Interviewer: The target is a GNAT family acetyltransferase from Erysipelothrix: MITIQTTTIEQVLPIRHKAMYPDGPITLAQTEDDLHATHYGLFIDQQCLSVITAVDHDDTIQLRKFATLPSLQNQGYGSMLLSHVLSLYNGRIILNARTSKISYYKRFGFRQTNQTFTRNDIDYCIMEVLR

The starting nanobody, numbered sequentially rather than by an antibody scheme, is: EVQLQASGGGFVQPGGSLRLSCAASGSTFSNFAMGWFRQAPGKEREFVSAINPVRGGRSYYADSVKGRFTISRDNSKNTVYLQMNSLRAEDTATYYCAPSYYVNGRWTAQYWGQGTQVTVSS

Predicted starting complex, target first:
Amino acid sequence: MITIQTTTIEQVLPIRHKAMYPDGPITLAQTEDDLHATHYGLFIDQQCLSVITAVDHDDTIQLRKFATLPSLQNQGYGSMLLSHVLSLYNGRIILNARTSKISYYKRFGFRQTNQTFTRNDIDYCIMEVLR
Amino acid sequence: EVQLQASGGGFVQPGGSLRLSCAASGSTFSNFAMGWFRQAPGKEREFVSAINPVRGGRSYYADSVKGRFTISRDNSKNTVYLQMNSLRAEDTATYYCAPSYYVNGRWTAQYWGQGTQVTVSS
């Protein structure tokens, strides 16, 4: 049985770690916003498989740390989670997309902005959707 | 796992009002989006309304009920409500509540409690 719900940082961190920072310490998966952010997870039979974090910046929601367990990627779980979380908010929603993922986020209604940056030799574009 | 009990149905004349309640028991009700669905005899179950789990978050309504129905929740009582005003004969159905998800362009649910019957008759 698939469920999508808010969850705790303790559930989120292992998923972020395995998917995004597998060769480093789990502390790399933490952010300053985690204490005050809302965390979401997709679960199958109480096991968390995919996570995303929403940070409230007053007039804008920033989605961060969108991660799916590596063994379960490309099976639509991340897309199910993202679709549901987008449905929960009004107004402007933003995220920092790798340039390789711009087409993916466009399928959910995101559009590129003119704001870009490079971090650790990876190029990012800020993308937004109005809900 | 959430156990669901819908109540508050009944008979009402067109233009009348009813308030449905859905009490949830079990684990963390406040973590789920909650929805109302309905099924008329001989028809498929359809989405009515949904409310997200976060305070100040968005509520959703099927076009057929917008402006007439209002969804709300009280997380301290693990209860979701549906206030139904200006009822019409076409609102006659069994109403179900469930933890709900927006996927593939629609609201859906994977398990259901018992429903409550709403009958609108002139």

How does it sit?

Designer: It has no reliably predicted position on the target. Every structure and outcome here is computed, not measured.

Interviewer: Y101F+Q110S changes CDR3 residues with no established contacts. How does predicted binding respond?

Designer: It improves, and both mutations carry forward. F101 rests against target I2, I4 and H84, while S110 touches target M1 and hydrogen-bonds to the I2 backbone. Neither earns separate credit.

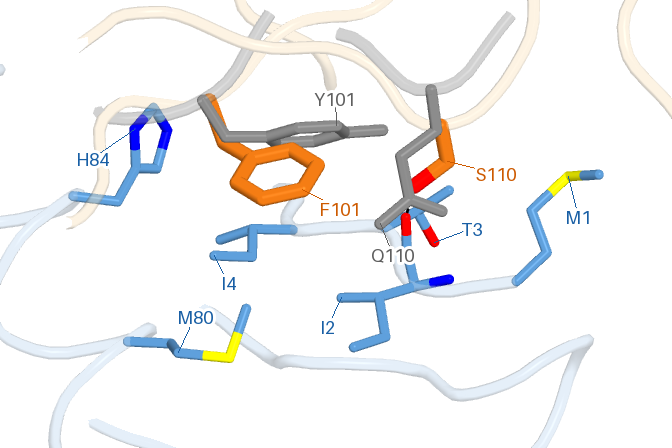
Y101F+Q110S, with old side chains gray, new ones orange, and target residues including M1, I2, I4 and H84 blue. In every panel, a dashed line is a polar contact in that particular model; only those that persist from model to model count as bonds in the text.

Interviewer: V103 touches target M80. Does V103F reduce the predicted hold?

Designer: No, it becomes firmer, so F103 stays. The ring reaches target S79, M80 and S83, plausibly covering more of that helix.

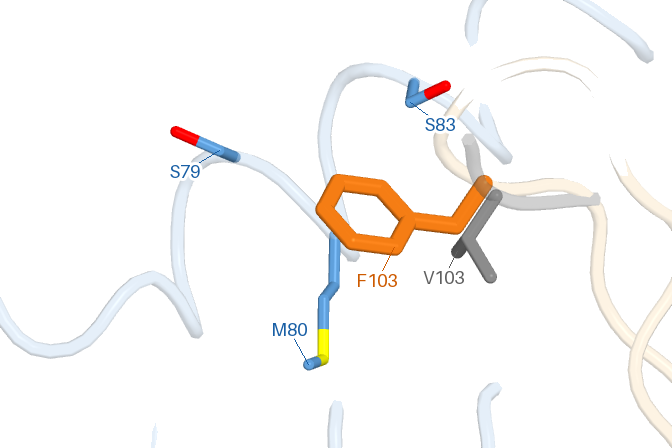
V103F beside target S79, M80 and S83.

Interviewer: F32 in CDR1 lies against target T3 and Q5, and S110 bonds to the I2 backbone. Is F32N+S110Y predicted stronger or weaker than the best design so far?

Designer: Far weaker, with no dependable placement. Losing one ring or crowding the target's strand with another could be responsible.

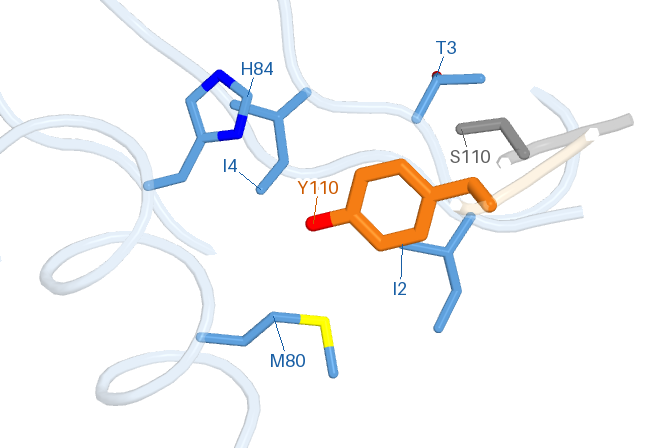
S110Y near target I2, T3 and I4.

Interviewer: N52 in CDR2 touches target L88, Y102 bonds to H84 and touches S87, and F103 covers the helix. Does N52G+Y102R+F103V help or harm predicted binding?

Designer: It harms. G52 only grazes target L88, V103 keeps just M80, and R102 approaches the likewise positive R131. Lost packing and repulsion may both contribute.

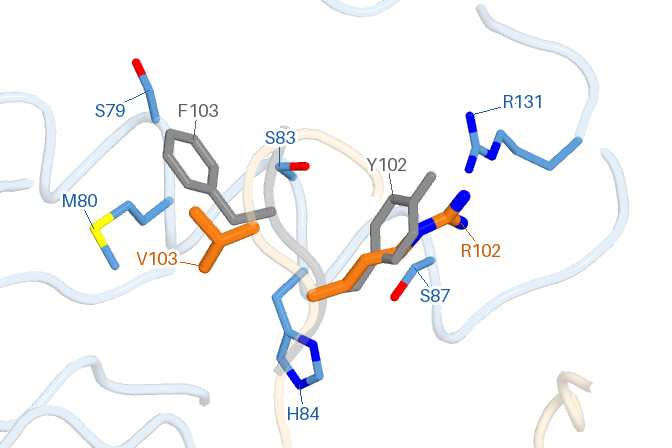
Y102R+F103V near target M80, H84, S87 and R131.

Interviewer: F101 contacts target I2, I4 and H84. Does reverting it with F101Y affect modelled binding?

Designer: It doesn't appear to, so F101 stays. Tyrosine keeps those contacts and adds target M80. The hydroxyl seems tolerated, hinting that Q110S drives the first gain.

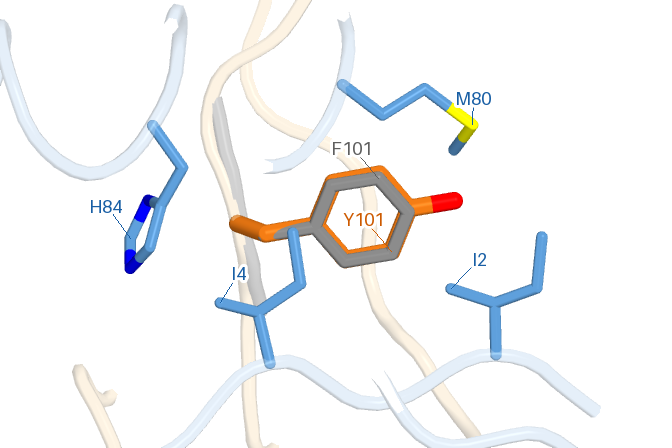
F101Y among target I2, I4, M80 and H84.

Interviewer: F32P+F101L+F103L replaces the rings touching target T3, I4 and M80, among others. What happens to predicted binding?

Designer: It falls sharply, and the placement becomes uncertain. Leucine offers less surface and proline constrains the backbone, but their effects are inseparable here.

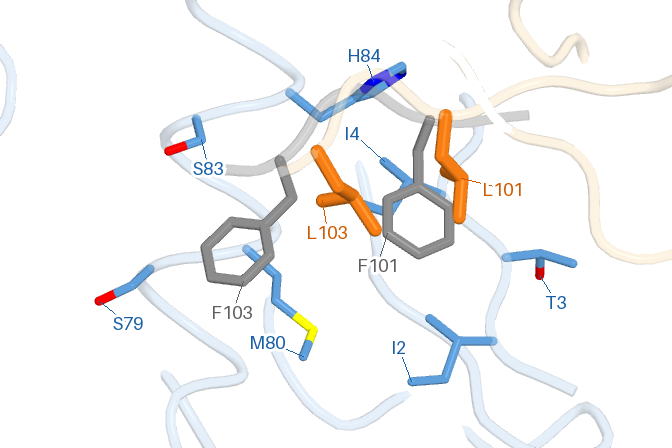
F101L+F103L near target I2, I4, M80 and H84.

Interviewer: V54 grazes target Y40 and L88, R58 bonds to N90, and S110 to I2. Does V54D+R58S+S110M loosen the modelled grip?

Designer: Yes, greatly, leaving no trustworthy arrangement. It may cost hydrogen bonds, or put a charge beside greasy side chains.

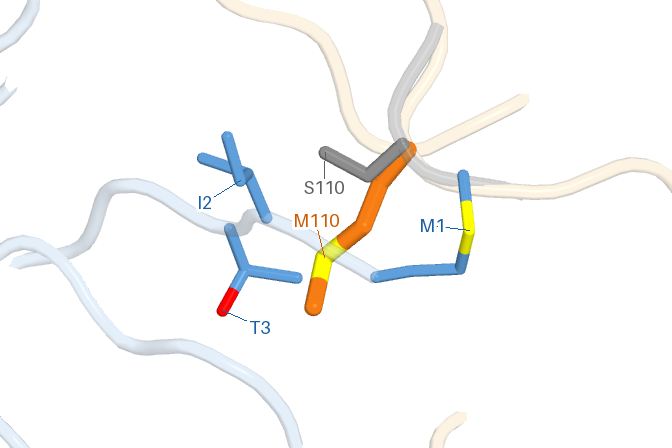
S110M laid onto the earlier design's pose, beside target M1, I2 and T3.

Interviewer: N52I+Y102G+S110P alters the contacts with target L88, H84 and I2, respectively. Is the predicted binder stronger or weaker?

Designer: Much weaker, without a settled position. Glycine may loosen CDR3 and proline cannot donate a hydrogen bond, though isoleucine could also be at fault.

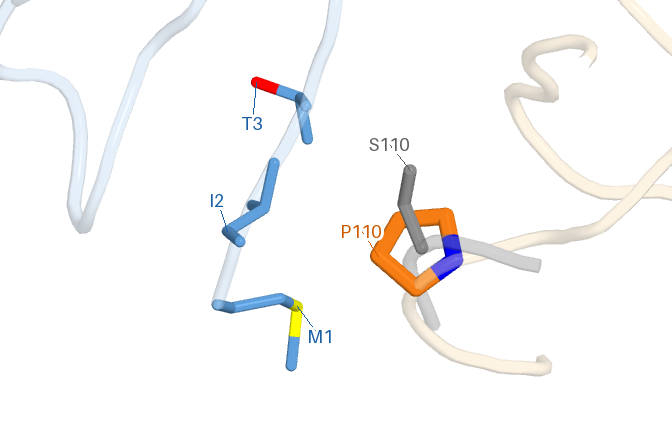
S110P near target M1, I2 and T3.

Interviewer: N52M changes only that neighbor of target L88. Does the prediction show help or harm?

Designer: Severe harm, with no reliable docking. I infer that a long hydrophobic side chain fits poorly here.

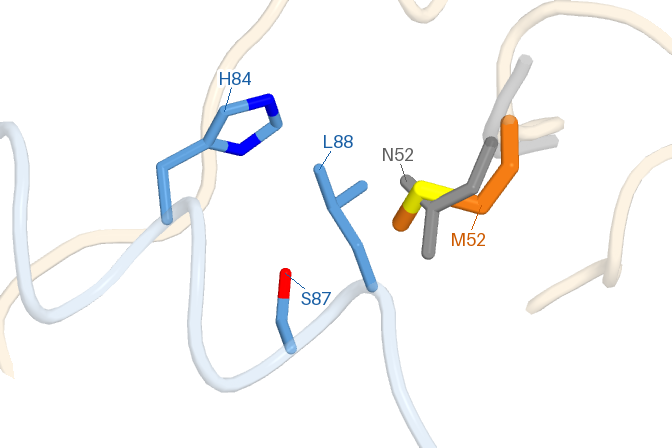
N52M near target H84, S87 and L88.

Interviewer: V54 just brushes target Y40 and L88. Does V54I affect computed binding?

Designer: Apparently not, so V54 stays. Isoleucine settles against target L88 and Y89, but the added contact brings no evident benefit.

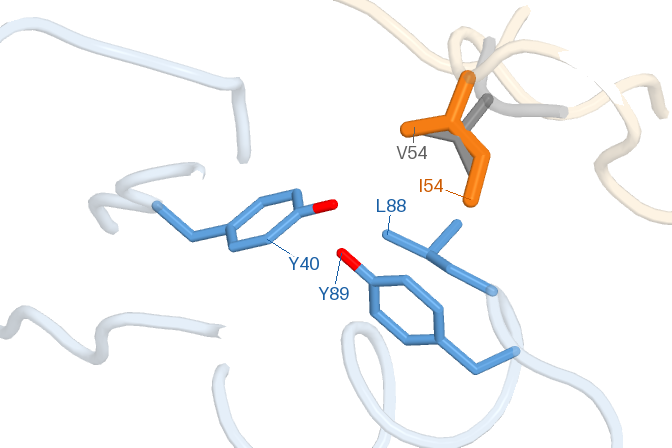
V54I near target Y40, L88 and Y89.

Interviewer: F101 still meets target I2, I4 and H84. How does F101W shift predicted binding?

Designer: Downward. Tryptophan touches the same residues, so the contacts don't explain it. Perhaps the larger ring fits less comfortably than phenylalanine or tyrosine.

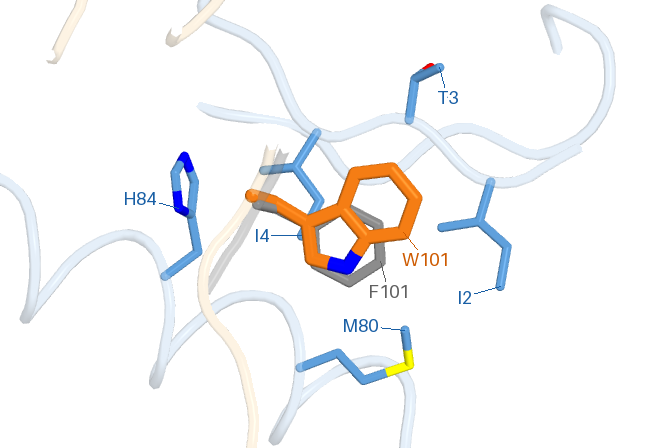
F101W among target I2, I4, M80 and H84.

Interviewer: N52 still leans on target L88. Does N52S weaken the expected hold?

Designer: No, it becomes far firmer, making this the best design so far. Serine touches target L88 and hydrogen-bonds to its backbone. Binder P53, V54 and G56 gain contacts with target L88, Y89 and N90, respectively. A small polar side chain probably lets CDR2 settle closer.

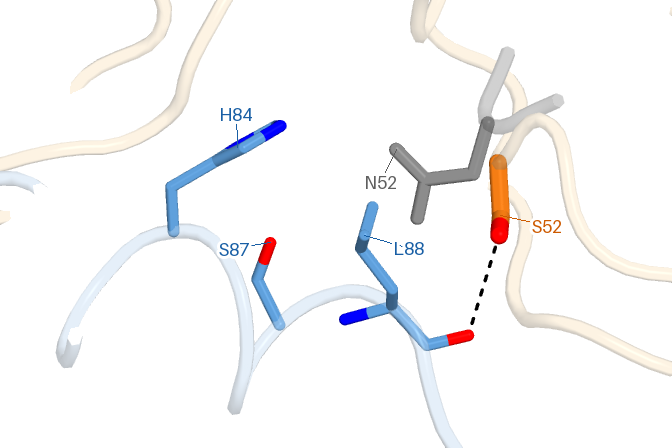
N52S beside target H84, S87 and L88.

Interviewer: F101 now touches target I2, I4, M80 and H84, F103 touches S79 and M80, and A109 has no steady partner. Is F101Y+F103A+A109P stronger or weaker in the prediction?

Designer: Stronger, and all three carry forward. Y101 keeps the same partners, A103 keeps only target M80, and P109 gains none. Contacts don't explain the gain. Proline might stiffen CDR3, but that is untested alone. The ring at 103 is evidently dispensable in this setting.

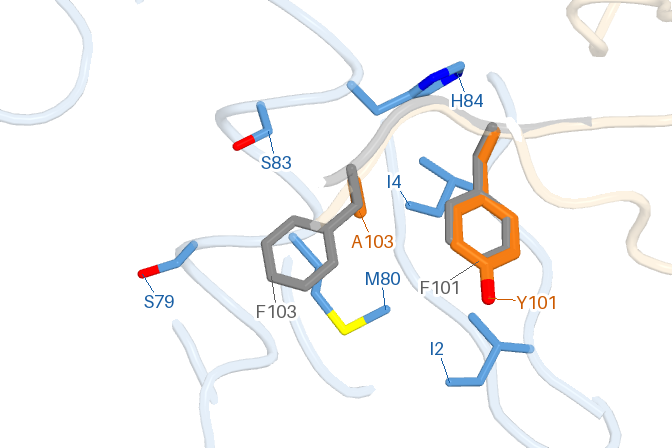
F101Y+F103A near target I2, I4, S79, M80 and H84.

Interviewer: A33 skims target H84 and L88, and Y111 touches M1. Does A33Y+Y111M help or harm modelled binding?

Designer: It harms greatly, and the placement turns unreliable. Tyrosine may crowd the target's helix, or the ring at 111 may be missed.

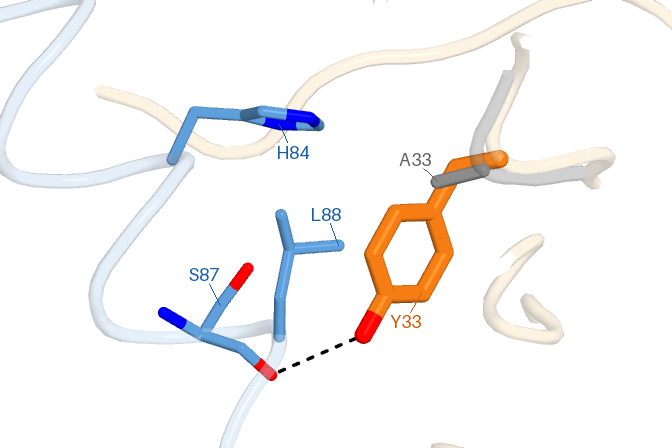
A33Y near target H84, S87 and L88.

Interviewer: N31 bonds to target T6, R58 bonds to L88 and lies along Y89 and N90, and Y111 touches M1. Does N31R+R58I+Y111L affect predicted binding?

Designer: It seems to, weakening it drastically and leaving no clear pose. Several separate contact points change together, so none takes the blame.

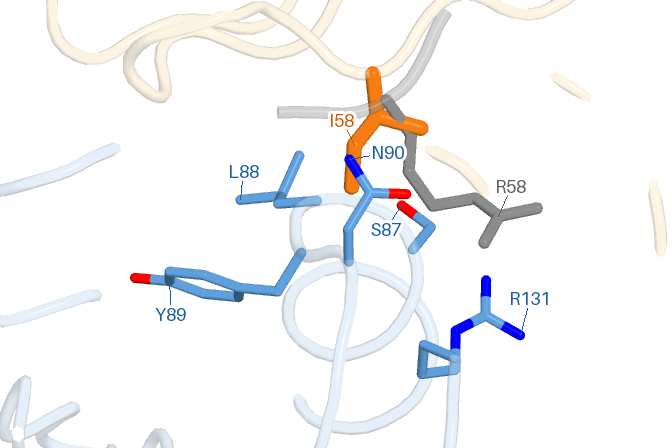
R58I laid onto the earlier design's pose, near target L88, Y89, N90 and R131.

Interviewer: Y102 bonds through its backbone to target H84 and rests on S87. Where does Y102D take predicted binding?

Designer: Far down, with no credible placement. Aspartate could in principle keep backbone bonds, so losing the ring or burying a charge is the likelier cause.

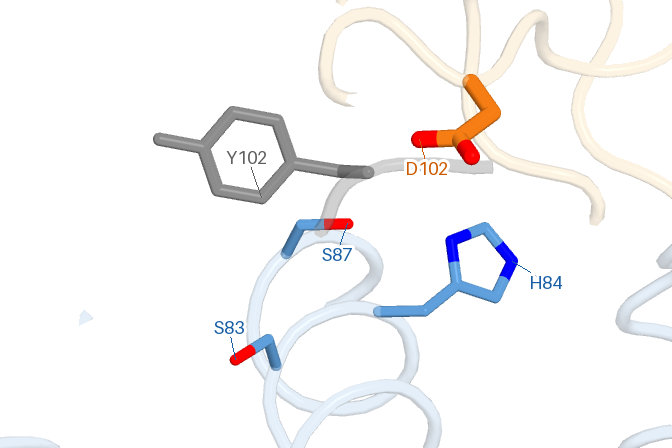
Y102D laid onto the earlier design's pose, near target S83, H84 and S87.

Interviewer: Which design is best overall?

Designer: The one carrying N52S+V103A+A109P+Q110S relative to the start. It has a confidently modelled interface and far better predicted binding: EVQLQASGGGFVQPGGSLRLSCAASGSTFSNFAMGWFRQAPGKEREFVSAISPVRGGRSYYADSVKGRFTISRDNSKNTVYLQMNSLRAEDTATYYCAPSYYANGRWTPSYWGQGTQVTVSS

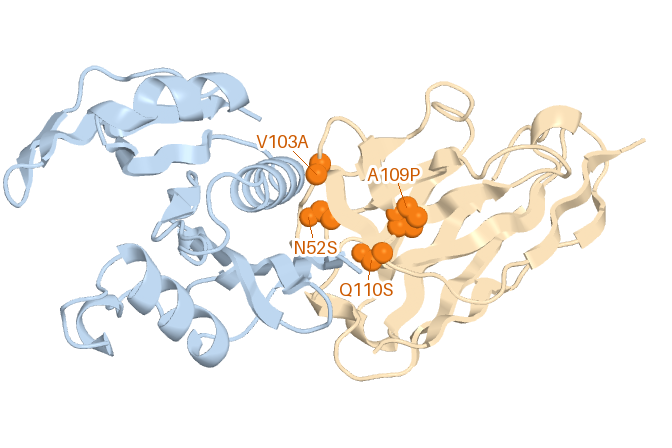
The final complex, with the target pale blue, the binder pale orange and side chains differing from the start as orange spheres.

Interviewer: What does this target want from a binder?

Designer: The predictions favor covering its first strand, its helix from M80 to L88, and the following loop. On the binder, they favor phenylalanine or tyrosine at 101, between strand and helix, and tyrosine at 102 against the helix. Serines at 52 and 110 suit the exposed backbone of target L88 and I2.

Binder N31, F32 and Y111 line the target's N-terminal stretch, while R58 and Y60 meet the helix end and W107 touches target H84, though none is tested alone. Position 103 can be small, at least alongside Y101 and P109.

The predictions disfavor methionine at 52, tryptophan at 101 and aspartate at 102. Less certainly, they warn against bulk at 33 or 110, and against positive charge at 102, near target R131.